A tyrosine sits on an exposed strand of an AsnC family transcriptional regulator from Thermoprotei, among a run of isoleucines and beside a helix that carries both nonpolar and acidic side chains. This surface is the target of a 64-residue minibinder. All structures and effects here are computed: each verdict rests on a predicted interface, and none on an assay.

Target sequence: MPNRKYIKIEEQLDELDLRIINALIEDGRISFRSLAKELDVSETTIYTRIKKLMNLGVIRGFHAEIDLFRLGYRTQAYVLIKVPAKKIKDASVKLRKLRGALEIYEVTGEYQFMIKFIGRSNEELARFIDELGDIAEISEIKIIYVIKQLKIPQEFKLPI

Starting binder: DEEEEEYRESLEKWAAAAELYKRFEKRMKRAKKAGKKSPKFSFAISRKELEEYEKLYQEYLASQ

A model of the two together, with the target as the first chain:
Amino acid sequence: MPNRKYIKIEEQLDELDLRIINALIEDGRISFRSLAKELDVSETTIYTRIKKLMNLGVIRGFHAEIDLFRLGYRTQAYVLIKVPAKKIKDASVKLRKLRGALEIYEVTGEYQFMIKFIGRSNEELARFIDELGDIAEISEIKIIYVIKQLKIPQEFKLPI
Amino acid sequence: DEEEEEYRESLEKWAAAAELYKRFEKRMKRAKKAGKKSPKFSFAISRKELEEYEKLYQEYLASQ
């Protein structure tokens, strides 16, 4: 038997699991009855598989998908942060505390961090930049202002 | 129509970027003059780009 301790989560999924995931990506409110009918299985099977997917952490939860642009969150920027190599760990701790940082990445190249900012105004972005400027480890801050979002982030449907 | 709306929105975003750039340019000049230590700030946008899009935005407003 294979070493169970090393089995990757994705290797524990079969085709039915993947079809359930894809259905939920399309409609997170689909009923167990509708999904069971669509996939030609029992409702108990659907329940058991969704519970399995949640226990494995594949399904992290069920939430509304919100269009922040319609709520006035129309100021977007990517912010590149340069930090000397010896100070990267200290900077990382401080950066993760920032409120306007939607996503934070440690990256290769000339800069060490990349932050995705979203806010409601230039004033909020300016305050975010000021907060960055107060972090002693940071030597350079470069702002890439987003003019237009050409494609909204989308769930990736799984190939089956 | 949708093409004109997209053009207007693009120009407004460029104008917003220009405003923020000019605001921080002034702040950096004041901090340097005062001898304050601060990180280098830069925008991924050239002065020529800023001036061109500000001109296009003003021309758009005048055409309304």
């Amino acid at each position: 038997m294979p070493n169970r301790k090393y089995i990757k989560i994705e290797e524990q999924l079969d085709e039915l699991d993947l079809r359930i995931i894809n259905a939920l990506i399309e409609d997170g409110r689909i009923s167990f009855r509708s999904l069971a009918k669509e996939l030609d299985v029992s409702e108990t099977t659907i329940y058991t598989r969704i519970k399995k997917l949640m226990n494995l952490g594949v399904i992290r939860g069920f939430h509304a998908e919100i269009d922040l642009f319609r709520l006035g969150y129309r100021t977007q920027a990517y912010v590149l942060i340069k930090v000397p190599a010896k100070k990267i760990k200290d900077a990382s701790v401080k950066l993760r505390k920032l409120r306007g940082a939607l996503e934070i990445y440690e990256v290769t190249g000339e800069y060490q961090f990349m932050i995705k900012f979203i806010g409601r105004s230039n004033e909020e972005l300016a305050r975010f930049i000021d907060e960055l400027g107060d972090i002693a480890e940071i030597s350079e801050i470069k702002i890439i202002y987003v003019i237009k979002q050409l494609k909204i982030p989308q769930e990736f449907k799984l190939p089956i | 129509d949708e093409e004109e709306e997209e053009y207007r929105e693009s120009l407004e975003k460029w104008a917003a970027a220009a405003e923020l750039y000019k605001r921080f340019e002034k702040r950096m000049k004041r901090a340097k003059k005062a001898g304050k230590k601060s990180p280098k700030f830069s925008f991924a946008i050239s002065r020529k780009e800023l001036e061109e899009y500000e001109k296009l935005y003003q021309e758009y407003l005048a055409s309304q």

Residues numbered up to 64 are the binder's, and all higher numbers mentioned are the target's. The binder's first helix lays Leu20 against target Asn122, Leu125 and Tyr145, and Phe24 against Ala126 and Ile129. Binder residues 40 to 44 pair through their backbone with the target strand from Ser139 to Ile143. Each mutant is built on, and compared with, the best design so far, called the baseline.

With Glu19Asp+Phe41Trp in place, the binder is predicted to bind the target less well. The shorter Asp19 still hydrogen-bonds to Asn122, while Trp41 keeps Ile141 but loses Ile129. The larger ring may fit poorly between these isoleucines, although its effect is not isolated.

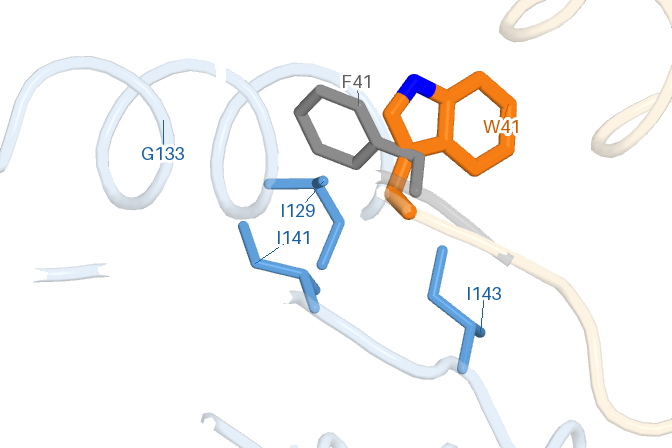
Phe41Trp near Ile129 and Ile141, with the old side chain gray, the new one orange and target residues blue. The close-ups each come from a single predicted structure, whose polar contacts are dashed; the description keeps to bonds found in a majority of the models.

With Arg23Trp+Phe43Met, the modelled association seems to hold. Position 23 trades a salt bridge with Glu123 for packing on Ala126, and the flexible Met43 reaches Tyr145 as well as Ile143. New nonpolar contacts may offset the lost bridge and the lost bond from Glu19 to Asn122. A tie leaves the baseline unchanged.

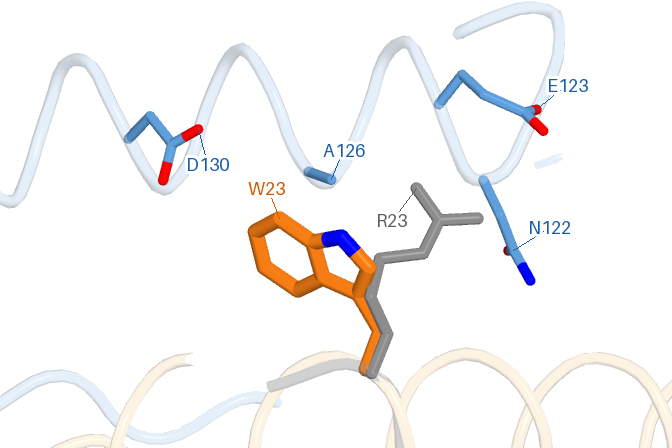
Arg23Trp with target Asn122, Glu123, Ala126 and Asp130.

The Arg27Ser+Ser42Pro mutant looks, in prediction, like a far worse binder than the baseline. It cannot be placed reliably on the target, so any explanation rests on the old contacts. Serine cannot reproduce Arg27's salt bridge with Asp130, and proline lacks the amide hydrogen needed to continue Ser42's backbone pairing with Ile141 and Ile143.

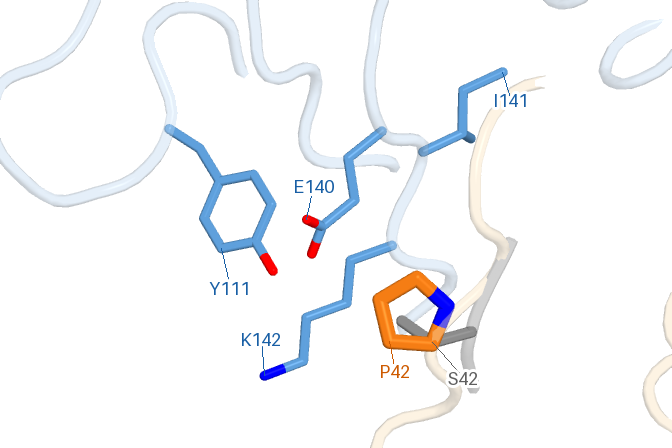
Ser42Pro beside target Glu140, Ile141 and Lys142.

What Leu20Ala+Phe43Tyr does is reduce predicted binding. Ala20 still touches Asn122 and Tyr145 but no longer reaches Leu125, while Tyr43 adds Tyr145 to its contact with Ile143. The smaller residue at 20 probably leaves a nonpolar hollow underfilled, though the new hydroxyl could also carry a cost.

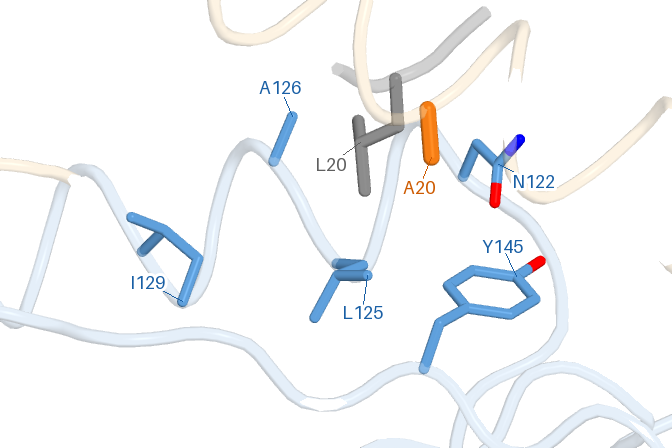
Leu20Ala among target Asn122, Leu125 and Tyr145.

Carrying Leu20Tyr+Phe24Glu, the binder is expected to bind more weakly. Tyr20 keeps the leucine's partners and adds Ala126 and Ile143, but Glu24 gives up Ile129. A carboxylate beside that isoleucine and the acidic Asp130 is a plausible liability, and broader contact at 20 does not rescue the pair.

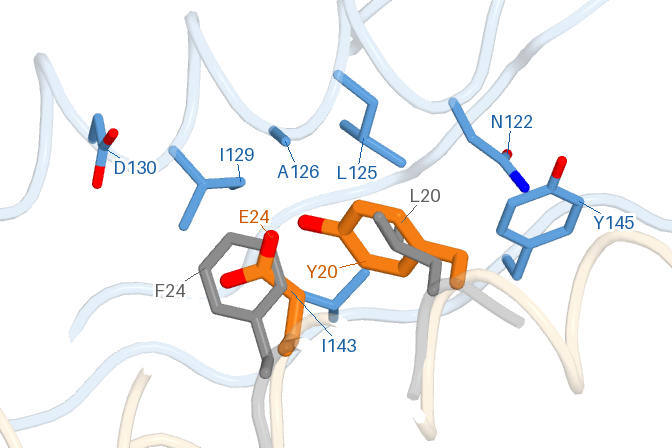
Leu20Tyr+Phe24Glu with target Leu125, Ala126, Ile129, Asp130 and Tyr145.

With Glu19Ala+Leu20Arg, the computed association deteriorates sharply, and no dependable complex emerges. Alanine cannot make Glu19's side-chain hydrogen bond to Asn122, and arginine brings a charge to where leucine met Leu125 and Tyr145. Either could contribute, though burying a charge is usually the more expensive.

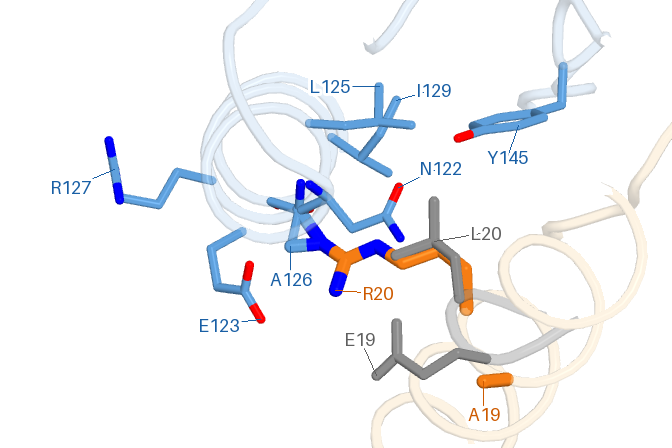
Glu19Ala+Leu20Arg near target Asn122, Leu125 and Tyr145.

The Glu5Arg+Phe24Tyr mutant is predicted to be a better binder than the baseline. Position 5 has no lasting contact with the target before or after. Tyr24 keeps the ring on Ile129, packs against Asp130, and hydrogen-bonds to both Asp130 and the backbone of Ala126, while Arg27 gains a salt bridge with Asp134. Tyrosine seems suited to this boundary between nonpolar and acidic surface, although a longer-range effect of the charge reversal cannot be excluded. Both mutations enter the baseline.

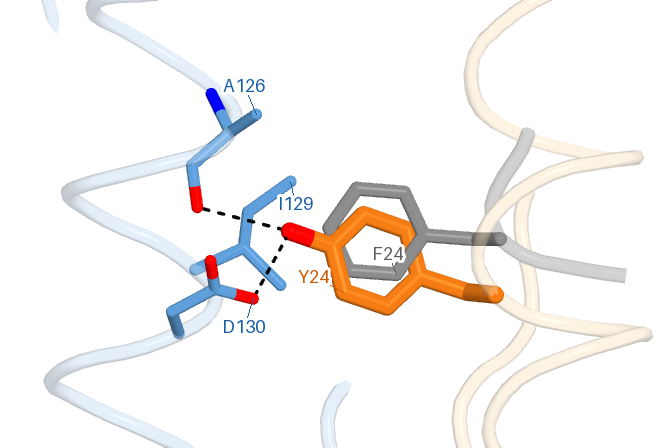
Phe24Tyr with target Ala126, Ile129 and Asp130.

The effect of Trp14Ile+Ala16Tyr is to lower the expected affinity. Ile14 still packs on Ile147. Tyr16 leans on Asn122 but loses the alanine's backbone hydrogen bond to it and its contact with Tyr145, and Glu19's bond to Asn122 also disappears. The bulky ring may crowd this corner, and a new salt bridge from Arg23 to Asp130 does not make up the loss.

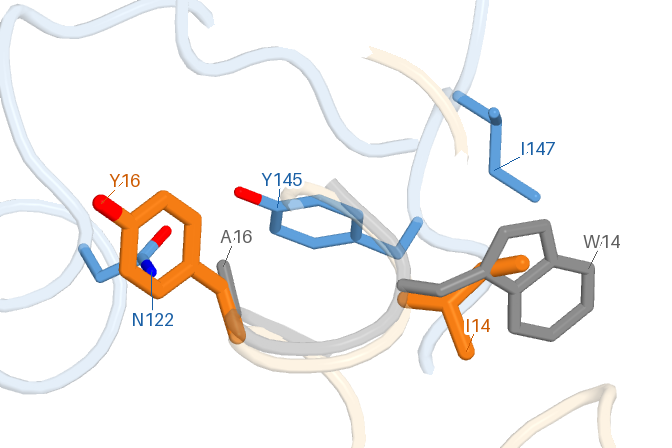
Trp14Ile+Ala16Tyr with target Asn122, Tyr145 and Ile147.

With Trp14Tyr+Ala17Val in place, the binder is predicted to bind better. The partners stay the same, Ile147 for position 14 and Tyr145 for position 17, so the contacts explain little. Valine may fill the space against Tyr145 more snugly. Arg23 again bridges to Asp130, but it also does so in the preceding, weaker mutant. Both mutations are carried forward.

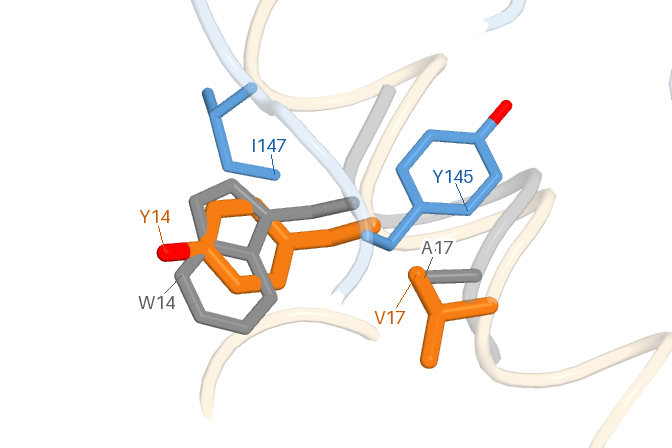
Trp14Tyr+Ala17Val against target Tyr145 and Ile147.

With Tyr24Gln+Lys40Leu, the modelled association falls off steeply. Gln24 still touches Ile129 but loses the bonds to Ala126 and Asp130, and Phe41 loses contact with Gly133. Leu40 preserves the backbone pairing with Ser139 and Ile141 and the packing on Glu140. The contacts point toward position 24, though removing a positive charge beside Glu140 may matter too.

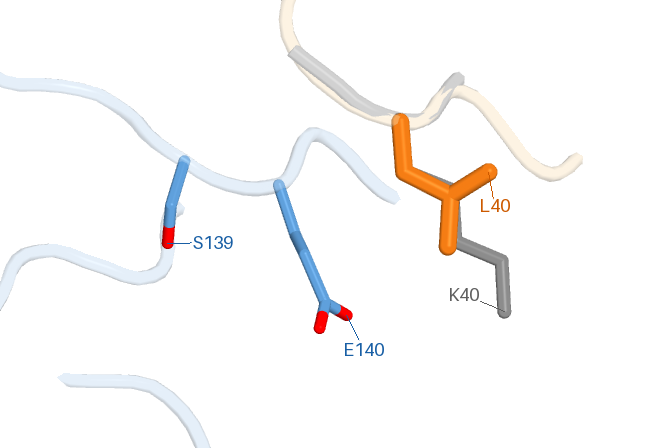
Lys40Leu beside target Ser139 and Glu140.

The Arg27Lys+Phe41Tyr mutant looks neither better nor worse than the baseline in prediction. Lys27 keeps the salt bridge with Asp130 but gives up Asp134 and Gly133. Tyr41 also leaves Gly133, yet unlike the earlier tryptophan it retains both Ile129 and Ile141, suggesting that a six-membered ring suits the spot.

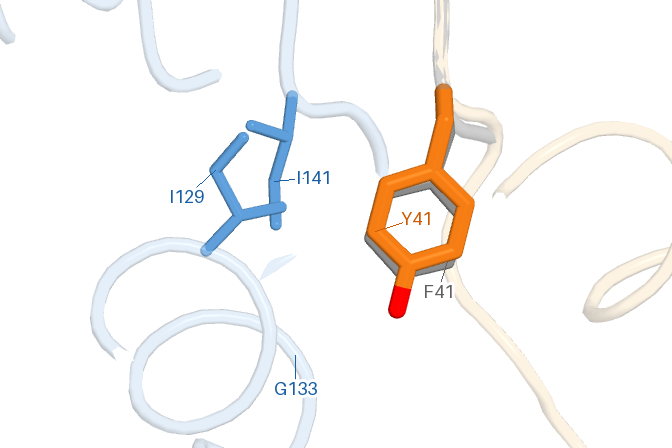
Phe41Tyr with target Ile129, Gly133 and Ile141.

What Phe41Leu+Phe43Gly does is cut predicted binding severely, leaving no trustworthy arrangement of the two chains. It removes the rings that covered Ile129, Gly133, Ile141 and Ile143. Glycine may also loosen the binder's strand, so lost packing and lost rigidity cannot be told apart.

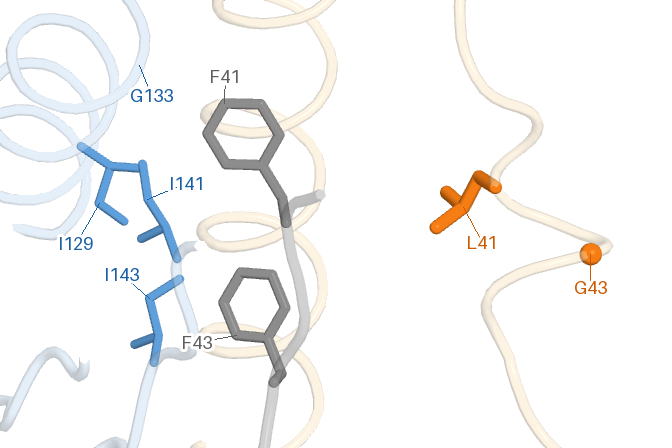
Phe41Leu+Phe43Gly laid onto the baseline's pose, with target Ile129, Ile141 and Ile143.

Given Ala16Gly+Arg27Lys, the binder is expected to bind about as well as before. Gly16 merely grazes Asn122, without the backbone hydrogen bond, and Lys27 again bridges only to Asp130. Leu20 also slips from Leu125 and Ala126. The tie cautions against blaming the earlier Tyr16 or Ala20 results on one lost contact alone.

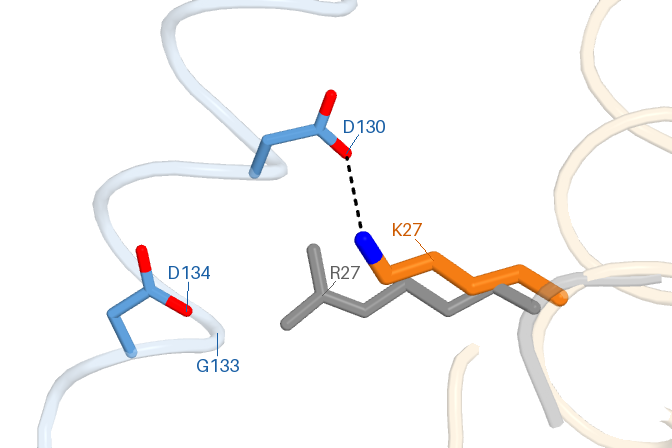
Arg27Lys with target Asp130, Gly133 and Asp134.

With Ser10Thr+Arg27Lys, the computed association appears to hold. Threonine's extra methyl group turns a glancing approach to Ile147 into packing, while Lys27 once more keeps only Asp130. The repeated ties suggest that arginine's further reach to Gly133 and Asp134 adds little.

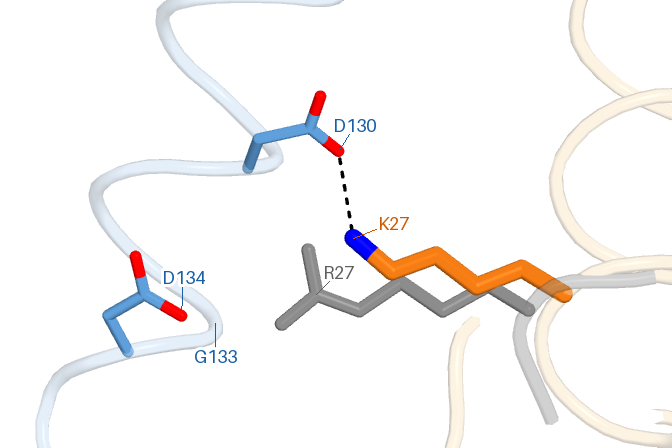
Arg27Lys, from the Ser10Thr+Arg27Lys mutant, near target Asp130 and Asp134.

The Phe41Tyr+Glu49Lys mutant is modelled as an equal of the baseline. Tyr41 again holds Ile129 and Ile141, and position 49, on the second helix, makes no persistent contact with either charge. Ala44 loses its backbone bond to Ile143 and its packing on Ile144, so this end of the pairing appears forgiving.

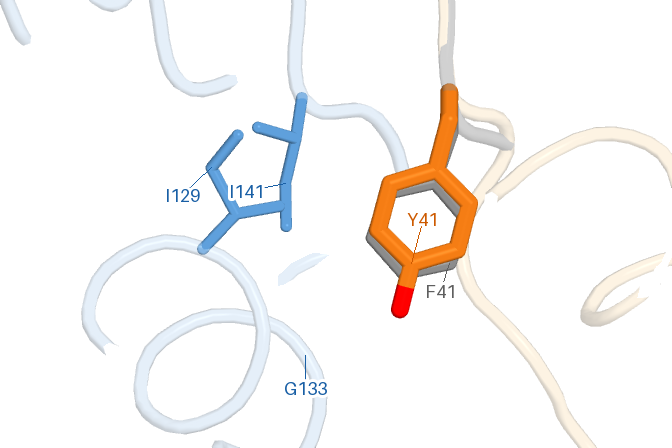
Phe41Tyr, from the Phe41Tyr+Glu49Lys mutant, with target Ile129 and Ile141.

Lys26Arg+Ser42Thr leaves predicted binding essentially as it was. Position 26 has no stable target partner in either form. Thr42, a residue well suited to strands, keeps the backbone pairing with Ile141 and Ile143 and adds a hydrogen bond to Glu140, without evident benefit.

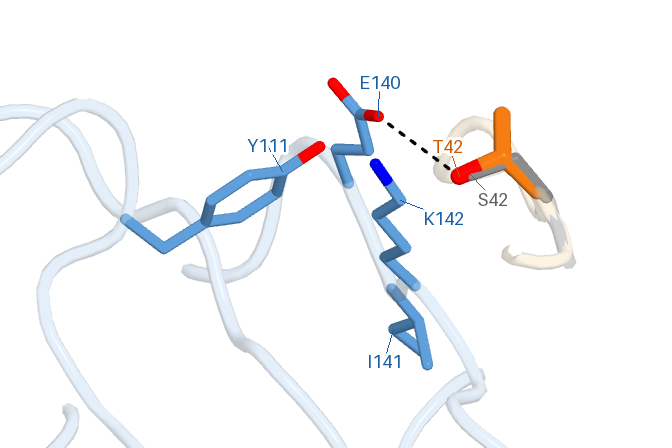
Ser42Thr beside target Glu140, Ile141 and Lys142.

The best design overall is therefore Glu5Arg+Trp14Tyr+Ala17Val+Phe24Tyr. Its interface is modelled with confidence, and it is predicted to bind far better than the starting binder.

Final binder: DEEEREYRESLEKYAAVAELYKRYEKRMKRAKKAGKKSPKFSFAISRKELEEYEKLYQEYLASQ

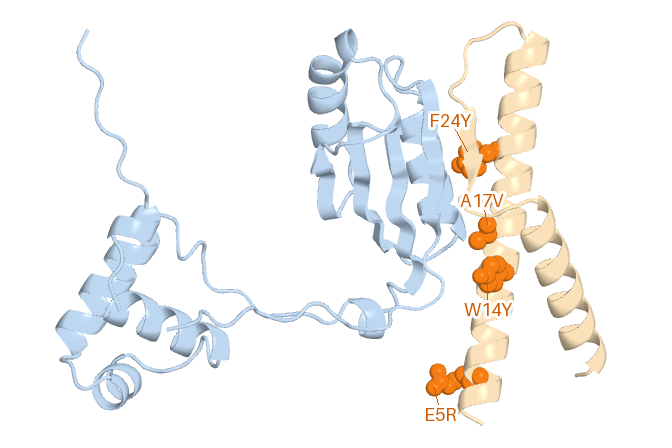
The whole final complex, with the target pale blue, the binder pale orange and side chains that differ from the start as orange spheres.

Because every mutant pairs two mutations, preferences at single positions remain inferences. On the binder's helix, the predictions favor leucine at 20 against Leu125 and Tyr145, tyrosine at 24 to cover Ile129 while bonding to Ala126 and Asp130, and arginine or lysine at 27 facing Asp130. They also favor Tyr14 and Val17 together over Ile147 and Tyr145, and a small residue at 16, with Glu19 retained beside Asn122. On the strand, they favor intact backbone pairing, with Lys40 retained, phenylalanine or tyrosine at 41, serine or threonine at 42, and phenylalanine or methionine at 43 over Ile143. They disfavor mutants that put proline or glycine in the strand, tryptophan or leucine at 41, a bulky ring at 16, alanine, tyrosine or arginine at 20, or glutamate or glutamine in place of the ring at 24.